# Reading an antibody interface with a MoaD family protein

The starting design is an antibody Fv that sits against the C-terminal stretch and neighbouring strands of its target, a MoaD family protein from Methanobacterium.

Target sequence: MPEIKFLSNLADLTGEKSLTIEYDGEVSGLIDNLDTKFKGKDFKTTIIDDAGNVKDFVKILINGNDIRGTGGLSSPVKDDDEIVIFQTLAGG

Starting design: VH: QITLKESGPTLVKPTQTLTLTCTVSGFSLTEHGLHWIRQPPGKALEWLGVIWGNGRTDYNAAFMSRLTITKDNSKNQVVLTMNNMDPVDTATYYCARLDEIMAAFLYWGQGTLVTVSS VL: DIQMTQSPSSLSASVGDRVTITCKASQDIVYLLAWYQQKPGKAPKLLIYDASILQTGVPDRFSGSGYGTDFTFTISSLQPEDIATYFCQQGMGLPGTFGQGTKLEIK

The predicted pose of the binder on its target:
């Protein structure tokens, strides 16, 4: 199962530093599953803009690599992946 | 072409209020945050605060009791107000904009030296 | 607050020398580290972001590396125009924080 880590203000938003989740698919679907898990916390709208893209000040890393370099929201999530999600200081 | 320029007084007396204006062009203040950063002579840069596109502010806790950042989006102006100035506040004051992907200050004004002296 | 500790505070080197400057963050900042050059009387100029990525127009004699808390900035062959103060900045959280700078001089 992939492990999801939250850093910076996203750890505060979710109330979690890390979790594991049963999931197979793309990053976009993982975000939807996490948004359901964190219902009422605005998880998806915090990290995805109105056009459906990851906000510029949000980083999503798969095994240390920014998904912007691997296919964005279409990047595959594999078993045993480590996914790190955080806002940078540019967040506002 | 993105530009930022600080303007305001260069000499302030102790206890007075400093008001600096950053005039921007080439981008919208509704879409990007604008930061104030100062540098005392020969010392490290100190981040003061930011006004975000939506008008919300964040301040460095060390300055927040005497610091206010406001803006007028239609005039492309951001205003720094710092109360109760002291000689230790002598510094070059910069306005700057982050690049949101880089998480780094790509765009800087030229800076303005403010001397606080009797 | 995330503190940035930069070393050394000053450095004197000859043209052609390899120059190395380090920054240490007080907590994990992943790769969110920028390096700036500041010449006397000028605003800082961004050289490197995300620890290792050169900003457009920056000569490739400049490089950076690091992950987590320990970061290195290198000038592979020092040029006369590289006389400046260099400093790091963490991009993880507010307040924005900077290293205290390294003043680089030519012997």
């Amino acid at each position: 199962m992939p492990e999801i880590k939250f850093l910076s203000n996203l750890a505060d938003l979710t109330g979690e530093k890390s979790l594991t989740i049963e999931y197979d698919g793309e990053v976009s679907g993982l975000i939807d599953n996490l948004d359901t898990k964190f219902k009422g916390k605005d998880f998806k709208t915090t990290i995805i803009d109105d056009a459906g893209n990851v906000k510029d000040f949000v980083k999503i890393l798969i095994n240390g690599n920014d998904i912007r370099g691997t296919g964005g929201l279409s990047s595959p999530v594999k078993d045993d992946d480590e996914i790190v999600i955080f806002q940078t200081l540019a967040g506002g | 072409q993105i530009t930022l320029k600080e303007s305001g007084p260069t000499l302030v007396k102790p206890t007075q209020t400093l008001t600096l204006t950053c005039t921007v062009s080439g981008f919208s203040l509704t879409e990007h945050g604008l930061h104030w950063i100062r540098q005392p002579p020969g010392k490290a840069l100190e981040w003061l605060g930011v006004i975000w596109g939506n008008g919300r502010t964040d301040y460095n806790a060390a300055f927040m009791s005497r610091l206010t950042i406001t803006k007028d989006n239609s005039k492309n102006q951001v205003v720094l107000t710092m109360n109760n100035m002291d000689p230790v506040d002598t510094a070059t004051y910069y306005c700057a904009r982050l690049d949101e992907i880089m998480a780094a200050f790509l765009y800087w004004g030229q800076g303005t030296l403010v001397t606080v002296s009797s | 607050d995330i503190q940035m500790t930069q070393s050394p505070s000053s450095l004197s080197a000859s043209v052609g020398d390899r120059v190395t400057i380090t920054c240490k963050a007080s907590q994990d900042i992943v790769y969110l580290l920028a390096w700036y050059q500041q010449k006397p009387g000028k605003a800082p100029k961004l050289l490197i972001y995300d620890a290792s990525i050169l900003q457009t127009g920056v000569p490739d004699r400049f490089s950076g590396s690091g992950y987590g808390t320990d970061f290195t900035f290198t000038i592979s062959s020092l040029q006369p125009e590289d006389i400046a103060t260099y400093f790091c900045q963490q991009g993880m959280g507010l307040p924005g924080t900077f290293g205290q700078g390294t003043k680089l001089e030519i012997k």

Residues are numbered sequentially along each chain, not by an antibody scheme. Loops from both antibody chains surround the target's tail, Thr88 to Gly92, while the light chain also meets target Lys59, Leu61 and Phe86. All structures and outcomes here come from computation, not from experiment.

Each round makes one or two replacements in the parent, the best design so far.

## Around target Phe86 and the tail

Round 1. Light-chain Met92 rests against target Phe86 and shares a backbone hydrogen bond with target Leu89. What does M92Y do?

Prediction: The variant ranks higher and becomes the parent. Tyr92 keeps both contacts, touches target Ser8 and hydrogen-bonds to its backbone. An aromatic ring probably fits beside Phe86 better than flexible methionine does.

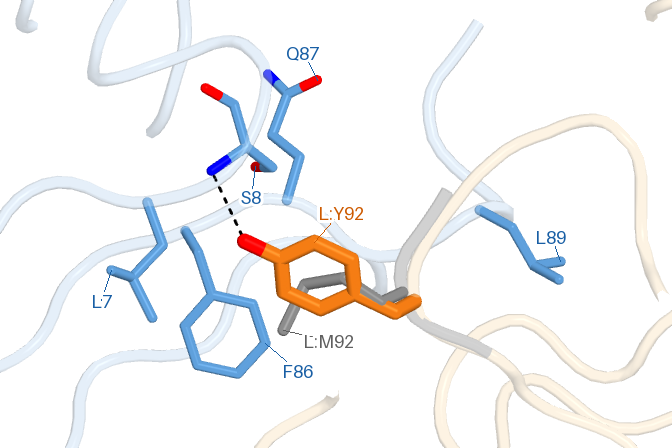
Light-chain M92Y, with the old side chain gray, the new one orange, and target residues including Ser8, Phe86 and Leu89 blue. Each close-up shows one of several predicted models, with close polar atoms joined by dashes; the description keeps to bonds found in a majority of the models.

Round 2. Heavy-chain Trp52 lies against target Ala90 and Gly92, and light-chain Gly91 bonds backbone to backbone with target Leu89. How does heavy-chain W52K + light-chain G91M fare?

Prediction: It ranks far lower, and no reliable bound arrangement emerges. Losing the broad ring or crowding the glycine site could be responsible, but the two cannot be separated here.

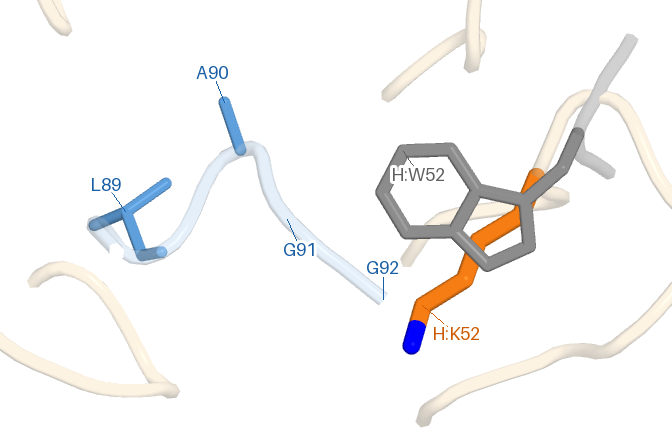
Heavy-chain W52K beside target Leu89 to Gly92.

Round 3. Light-chain Leu32 touches target Phe86 and Thr88. What follows from L32I?

Prediction: This replacement is expected to help and is carried forward. Ile32 retains both neighbours and also reaches target Lys59. Branching close to the backbone may suit this space better.

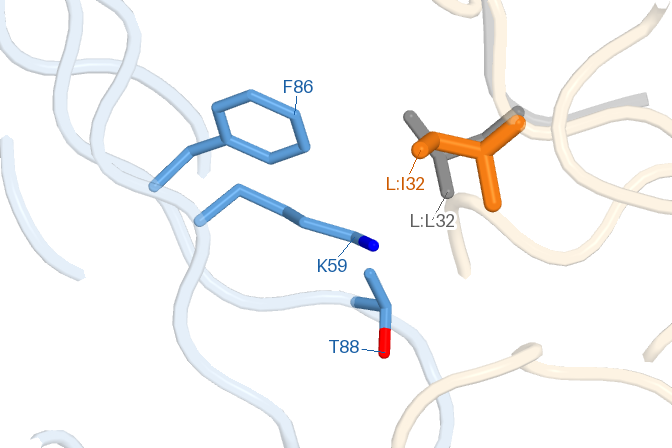
Light-chain L32I with target Lys59, Phe86 and Thr88.

Round 4. Light-chain Ile32 now meets target Lys59, Phe86 and Thr88. What happens with I32V?

Prediction: The ranking hardly moves, and the parent stays. Val32 touches only Phe86 and Thr88, suggesting that the shared branched shape matters more than reaching Lys59.

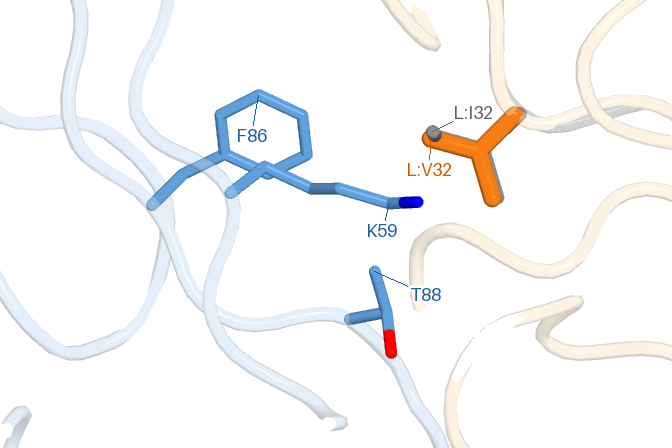
Light-chain I32V with target Lys59, Phe86 and Thr88.

## The heavy-chain loops and their light-chain neighbours

Round 5. Heavy-chain Leu98 contacts target Leu89 and Ala90, while light-chain Tyr31 leans on target Leu61. What is the effect of heavy-chain L98Y + light-chain Y31I?

Prediction: The pair is predicted to weaken binding greatly. Tyr98 keeps Leu89 but loses Ala90, Ile31 still meets Leu61, and heavy-chain Ile101 gains contact with target Arg68. Tyrosine may be too bulky beside the tail, though neither replacement is tested alone.

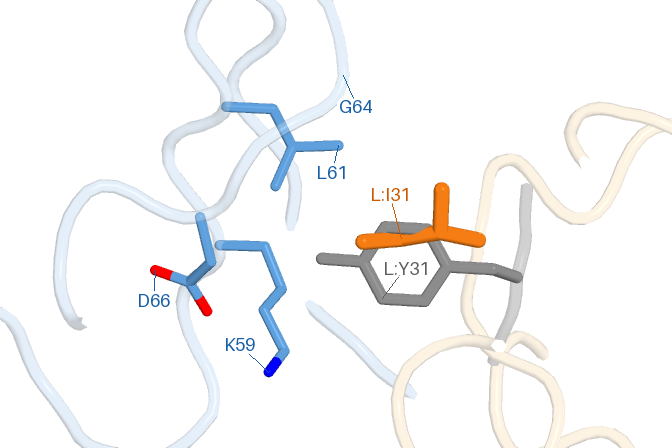
Light-chain Y31I near target Lys59, Leu61, Gly64 and Asp66.

Round 6. Heavy-chain Trp52 covers target Ala90 and Gly92. How does W52V compare?

Prediction: It is predicted to bind worse and is dropped. Val52 has no lasting target contact, and light-chain Asp50 is no longer close to target Asp66. The tail's small residues offer little side-chain surface, so a broad ring is probably needed to reach them.

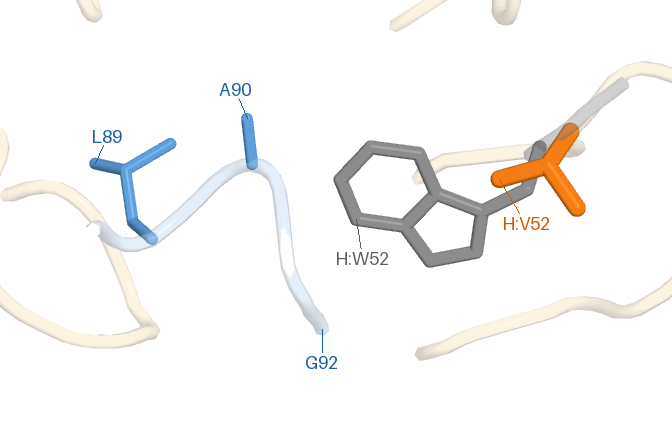
Heavy-chain W52V beside target Leu89, Ala90 and Gly92.

Round 7. Heavy-chain Arg56 grazes target Gly91 and Gly92, and light-chain Gly93 brushes target Leu89. What comes of heavy-chain R56S + light-chain G93A?

Prediction: The variant ranks about level with the parent and is not kept. Ser56 makes no steady contact, and Ala93 still only skims Leu89. Both positions seem peripheral.

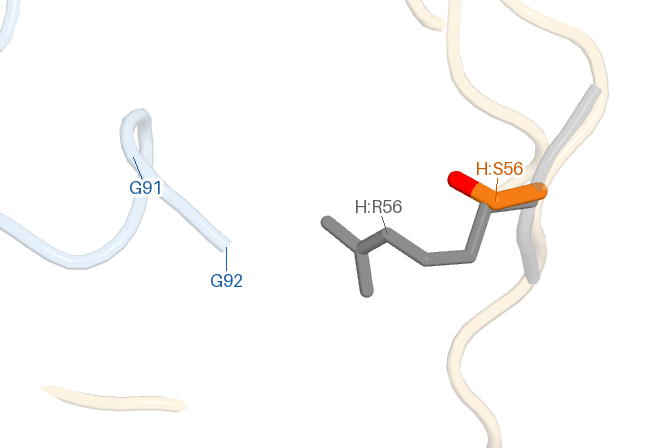
Heavy-chain R56S near target Gly91 and Gly92.

Round 8. Heavy-chain Leu34 has no persistent contact with the target. What does L34V do?

Prediction: Expected binding is essentially unchanged, and leucine stays. Val34 is likewise off the interface. Heavy-chain Glu100 stops packing against target Asp56, at no apparent cost.

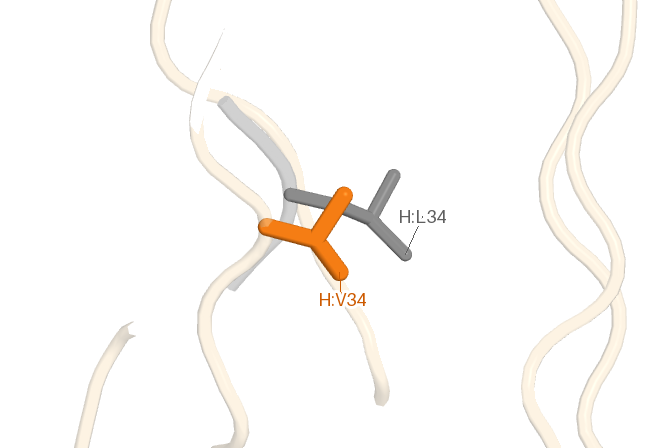
Heavy-chain L34V, with no target residue near enough to draw.

## The strand bearing target Lys59 and Leu61

Round 9. Light-chain Asp50 forms a salt bridge with target Lys59 but also lies near the like charge of target Asp66. How does D50L fare?

Prediction: It ranks far below the parent, and the complex cannot be modelled with confidence. Leucine cannot pair with lysine's charge, a loss that probably outweighs any relief from repulsion.

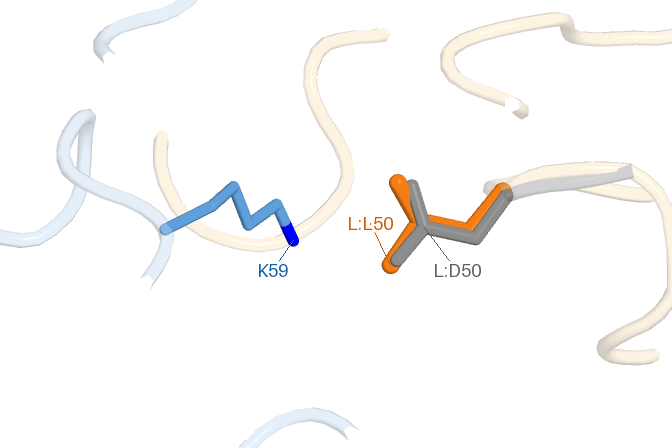
Light-chain D50L, laid onto the parent's pose, with target Lys59.

Round 10. Light-chain Tyr31 touches target Leu61, and light-chain Ile32 touches target Lys59, Phe86 and Thr88. What happens with Y31L + I32V?

Prediction: The pair is predicted to strengthen binding, and both replacements enter the parent. Leu31 contacts Leu61, while Val32 keeps Phe86 and Thr88. Because I32V alone changed little in the same parent, Y31L probably supplies the gain, at least alongside valine. Leucine may nest more neatly against Leu61, although no new contact explains the result.

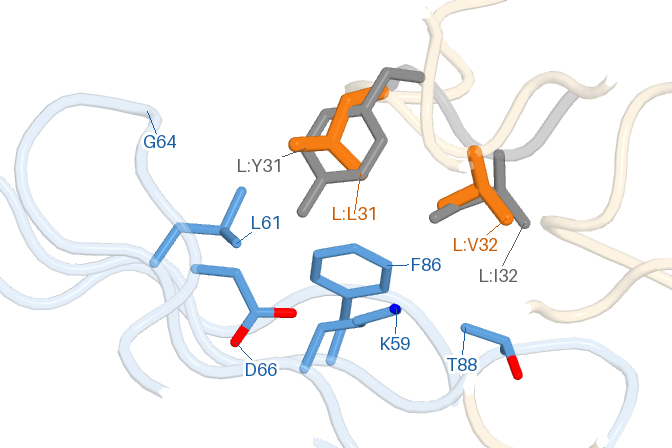
Light-chain Y31L + I32V with target Lys59, Leu61, Phe86 and Thr88.

Round 11. Light-chain Asp50 still pairs with target Lys59, close to target Asp66. What is the effect of D50F?

Prediction: The replacement is expected to hurt badly. Phe50 lies against Lys59 without a salt bridge, and heavy-chain Glu100 no longer has its charge near target Asp56. Nonpolar packing appears to be a poor substitute for the charge pair.

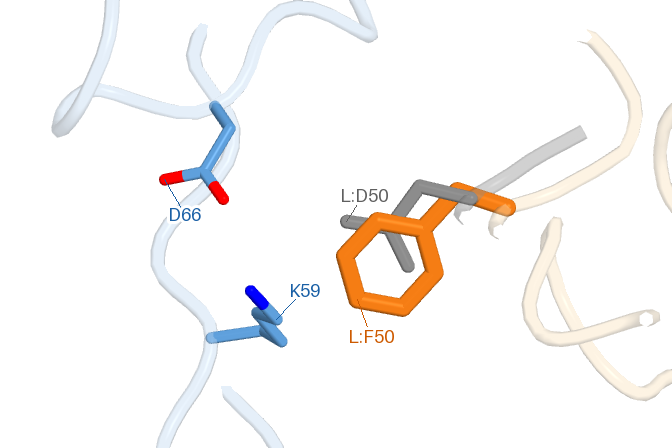
Light-chain D50F with target Lys59 and Asp66.

## The CDR3 loops and the rim

Round 12. Light-chain Tyr92 touches target Phe86 and hydrogen-bonds to the backbones of target Ser8 and Leu89. What does removing its hydroxyl with Y92F do?

Prediction: The two rank about equally, and tyrosine remains. Phe92 loses the Ser8 bond, keeps the other contacts and picks up target Leu7. The ring thus seems to matter more than the hydroxyl.

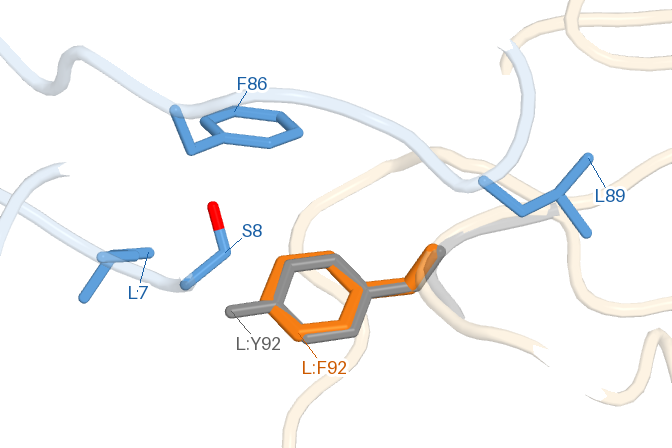
Light-chain Y92F among target Leu7, Ser8, Phe86 and Leu89.

Round 13. Heavy-chain Arg56 makes glancing contact with target Gly92. How does R56K compare?

Prediction: Little change in binding is expected, so the parent stands. Lys56 holds no steady contact, consistent with a position that contributes little.

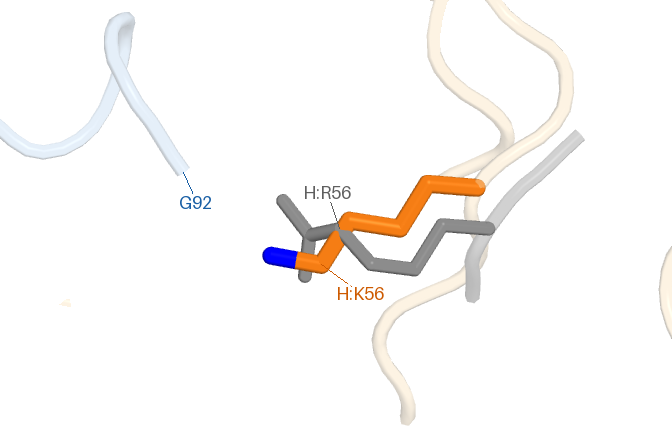
Heavy-chain R56K near target Gly92.

Round 14. Heavy-chain Ile101 sits against target Asp56, and its backbone hydrogen-bonds to target Lys59. What follows from I101V?

Prediction: The variant ranks much like the parent and is not adopted. Val101 preserves both interactions and adds target Arg68. A bond made through the backbone can plausibly survive a shorter side chain.

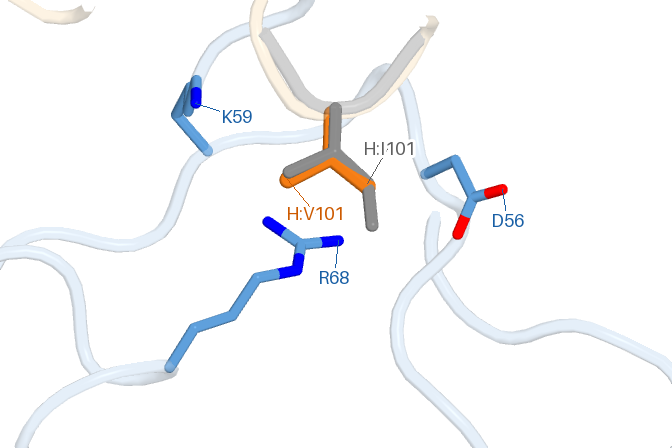
Heavy-chain I101V with target Asp56, Lys59 and Arg68.

Round 15. Light-chain Val30 contacts target Phe86, and light-chain Leu94 contacts target Leu89. What comes of V30M + L94I?

Prediction: Modelled binding stays about the same, and neither replacement is kept. Met30 spans target Leu7, Leu61 and Phe86, Ile94 retains Leu89, and light-chain Tyr67 gains contact with Leu61. Extra contacts do not automatically raise a design's rank.

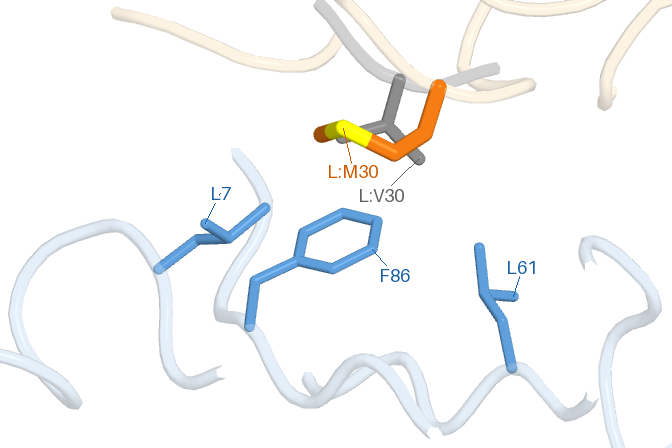
Light-chain V30M with target Leu7, Leu61 and Phe86.

Round 16. Light-chain Gly91 shares a backbone hydrogen bond with target Leu89, which light-chain Leu94 also touches. How does G91Q + L94M fare?

Prediction: It is predicted to bind much worse. Both new side chains touch Leu89, and Gln91 keeps the backbone bond. However, heavy-chain Leu98 loses Leu89, and light-chain Tyr92 loses its hydrogen bonds to target Ser8 and Leu89. Added bulk at light-chain position 91 may displace the tail, though L94M could share the blame.

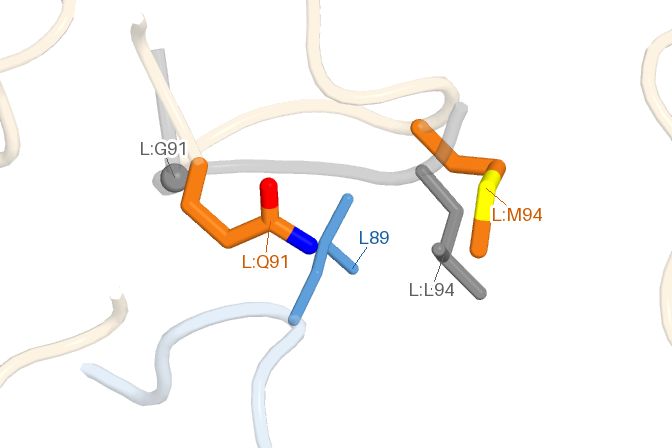
Light-chain G91Q + L94M around target Leu89.

Round 17. Heavy-chain His32 has no steady target contact, whereas heavy-chain Ile101 meets target Asp56 and bonds through its backbone to target Lys59. What happens with H32Y + I101T?

Prediction: The ranking is largely unaffected, and the parent is retained. Tyr32 stays off the target, and Thr101 keeps both interactions, again suggesting some side-chain freedom there.

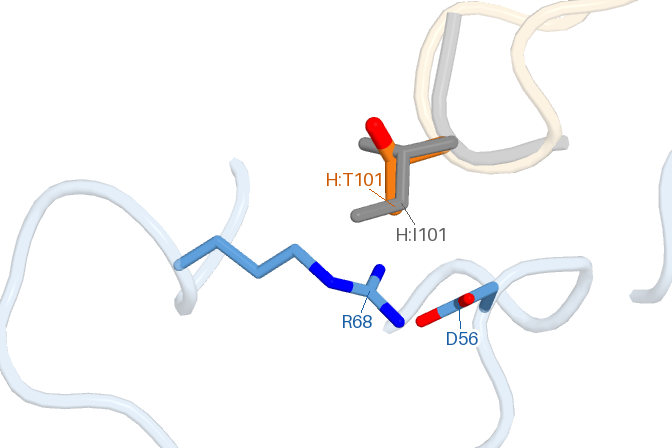
Heavy-chain I101T with target Asp56 and Arg68.

## The whole interface

The best design is the one from round 10. It differs from the start by light-chain Y31L + L32V + M92Y, ranks far higher, and has a confidently predicted interface.

Final design: VH: QITLKESGPTLVKPTQTLTLTCTVSGFSLTEHGLHWIRQPPGKALEWLGVIWGNGRTDYNAAFMSRLTITKDNSKNQVVLTMNNMDPVDTATYYCARLDEIMAAFLYWGQGTLVTVSS VL: DIQMTQSPSSLSASVGDRVTITCKASQDIVLVLAWYQQKPGKAPKLLIYDASILQTGVPDRFSGSGYGTDFTFTISSLQPEDIATYFCQQGYGLPGTFGQGTKLEIK

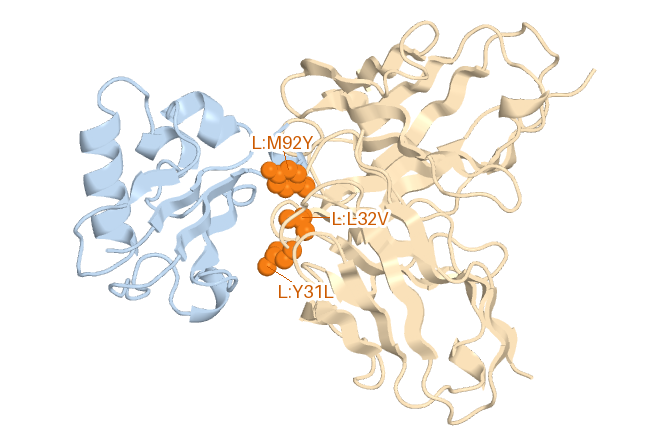
The final complex, with the target pale blue, the binder pale orange and side chains that differ from the start as orange spheres.

On the light chain, the predictions favor an aromatic ring at position 92 and isoleucine or valine at 32, both against target Phe86, and probably leucine at 31 against target Leu61. They also favor light-chain Asp50 opposite target Lys59, despite the nearby negative charge.

Along the target's tail, they favor the broad ring of heavy-chain Trp52 and backbone hydrogen bonds from light-chain positions 91 and 92 to target Leu89. Heavy-chain position 101 keeps its backbone bond with isoleucine, valine or threonine, and heavy-chain positions 32, 34 and 56 tolerate the replacements tried.

The predictions argue against a nonpolar residue at light-chain 50 or a small one at heavy-chain 52. Enlarging light-chain Gly91 or heavy-chain Leu98 also looks risky, although that evidence comes only from paired replacements.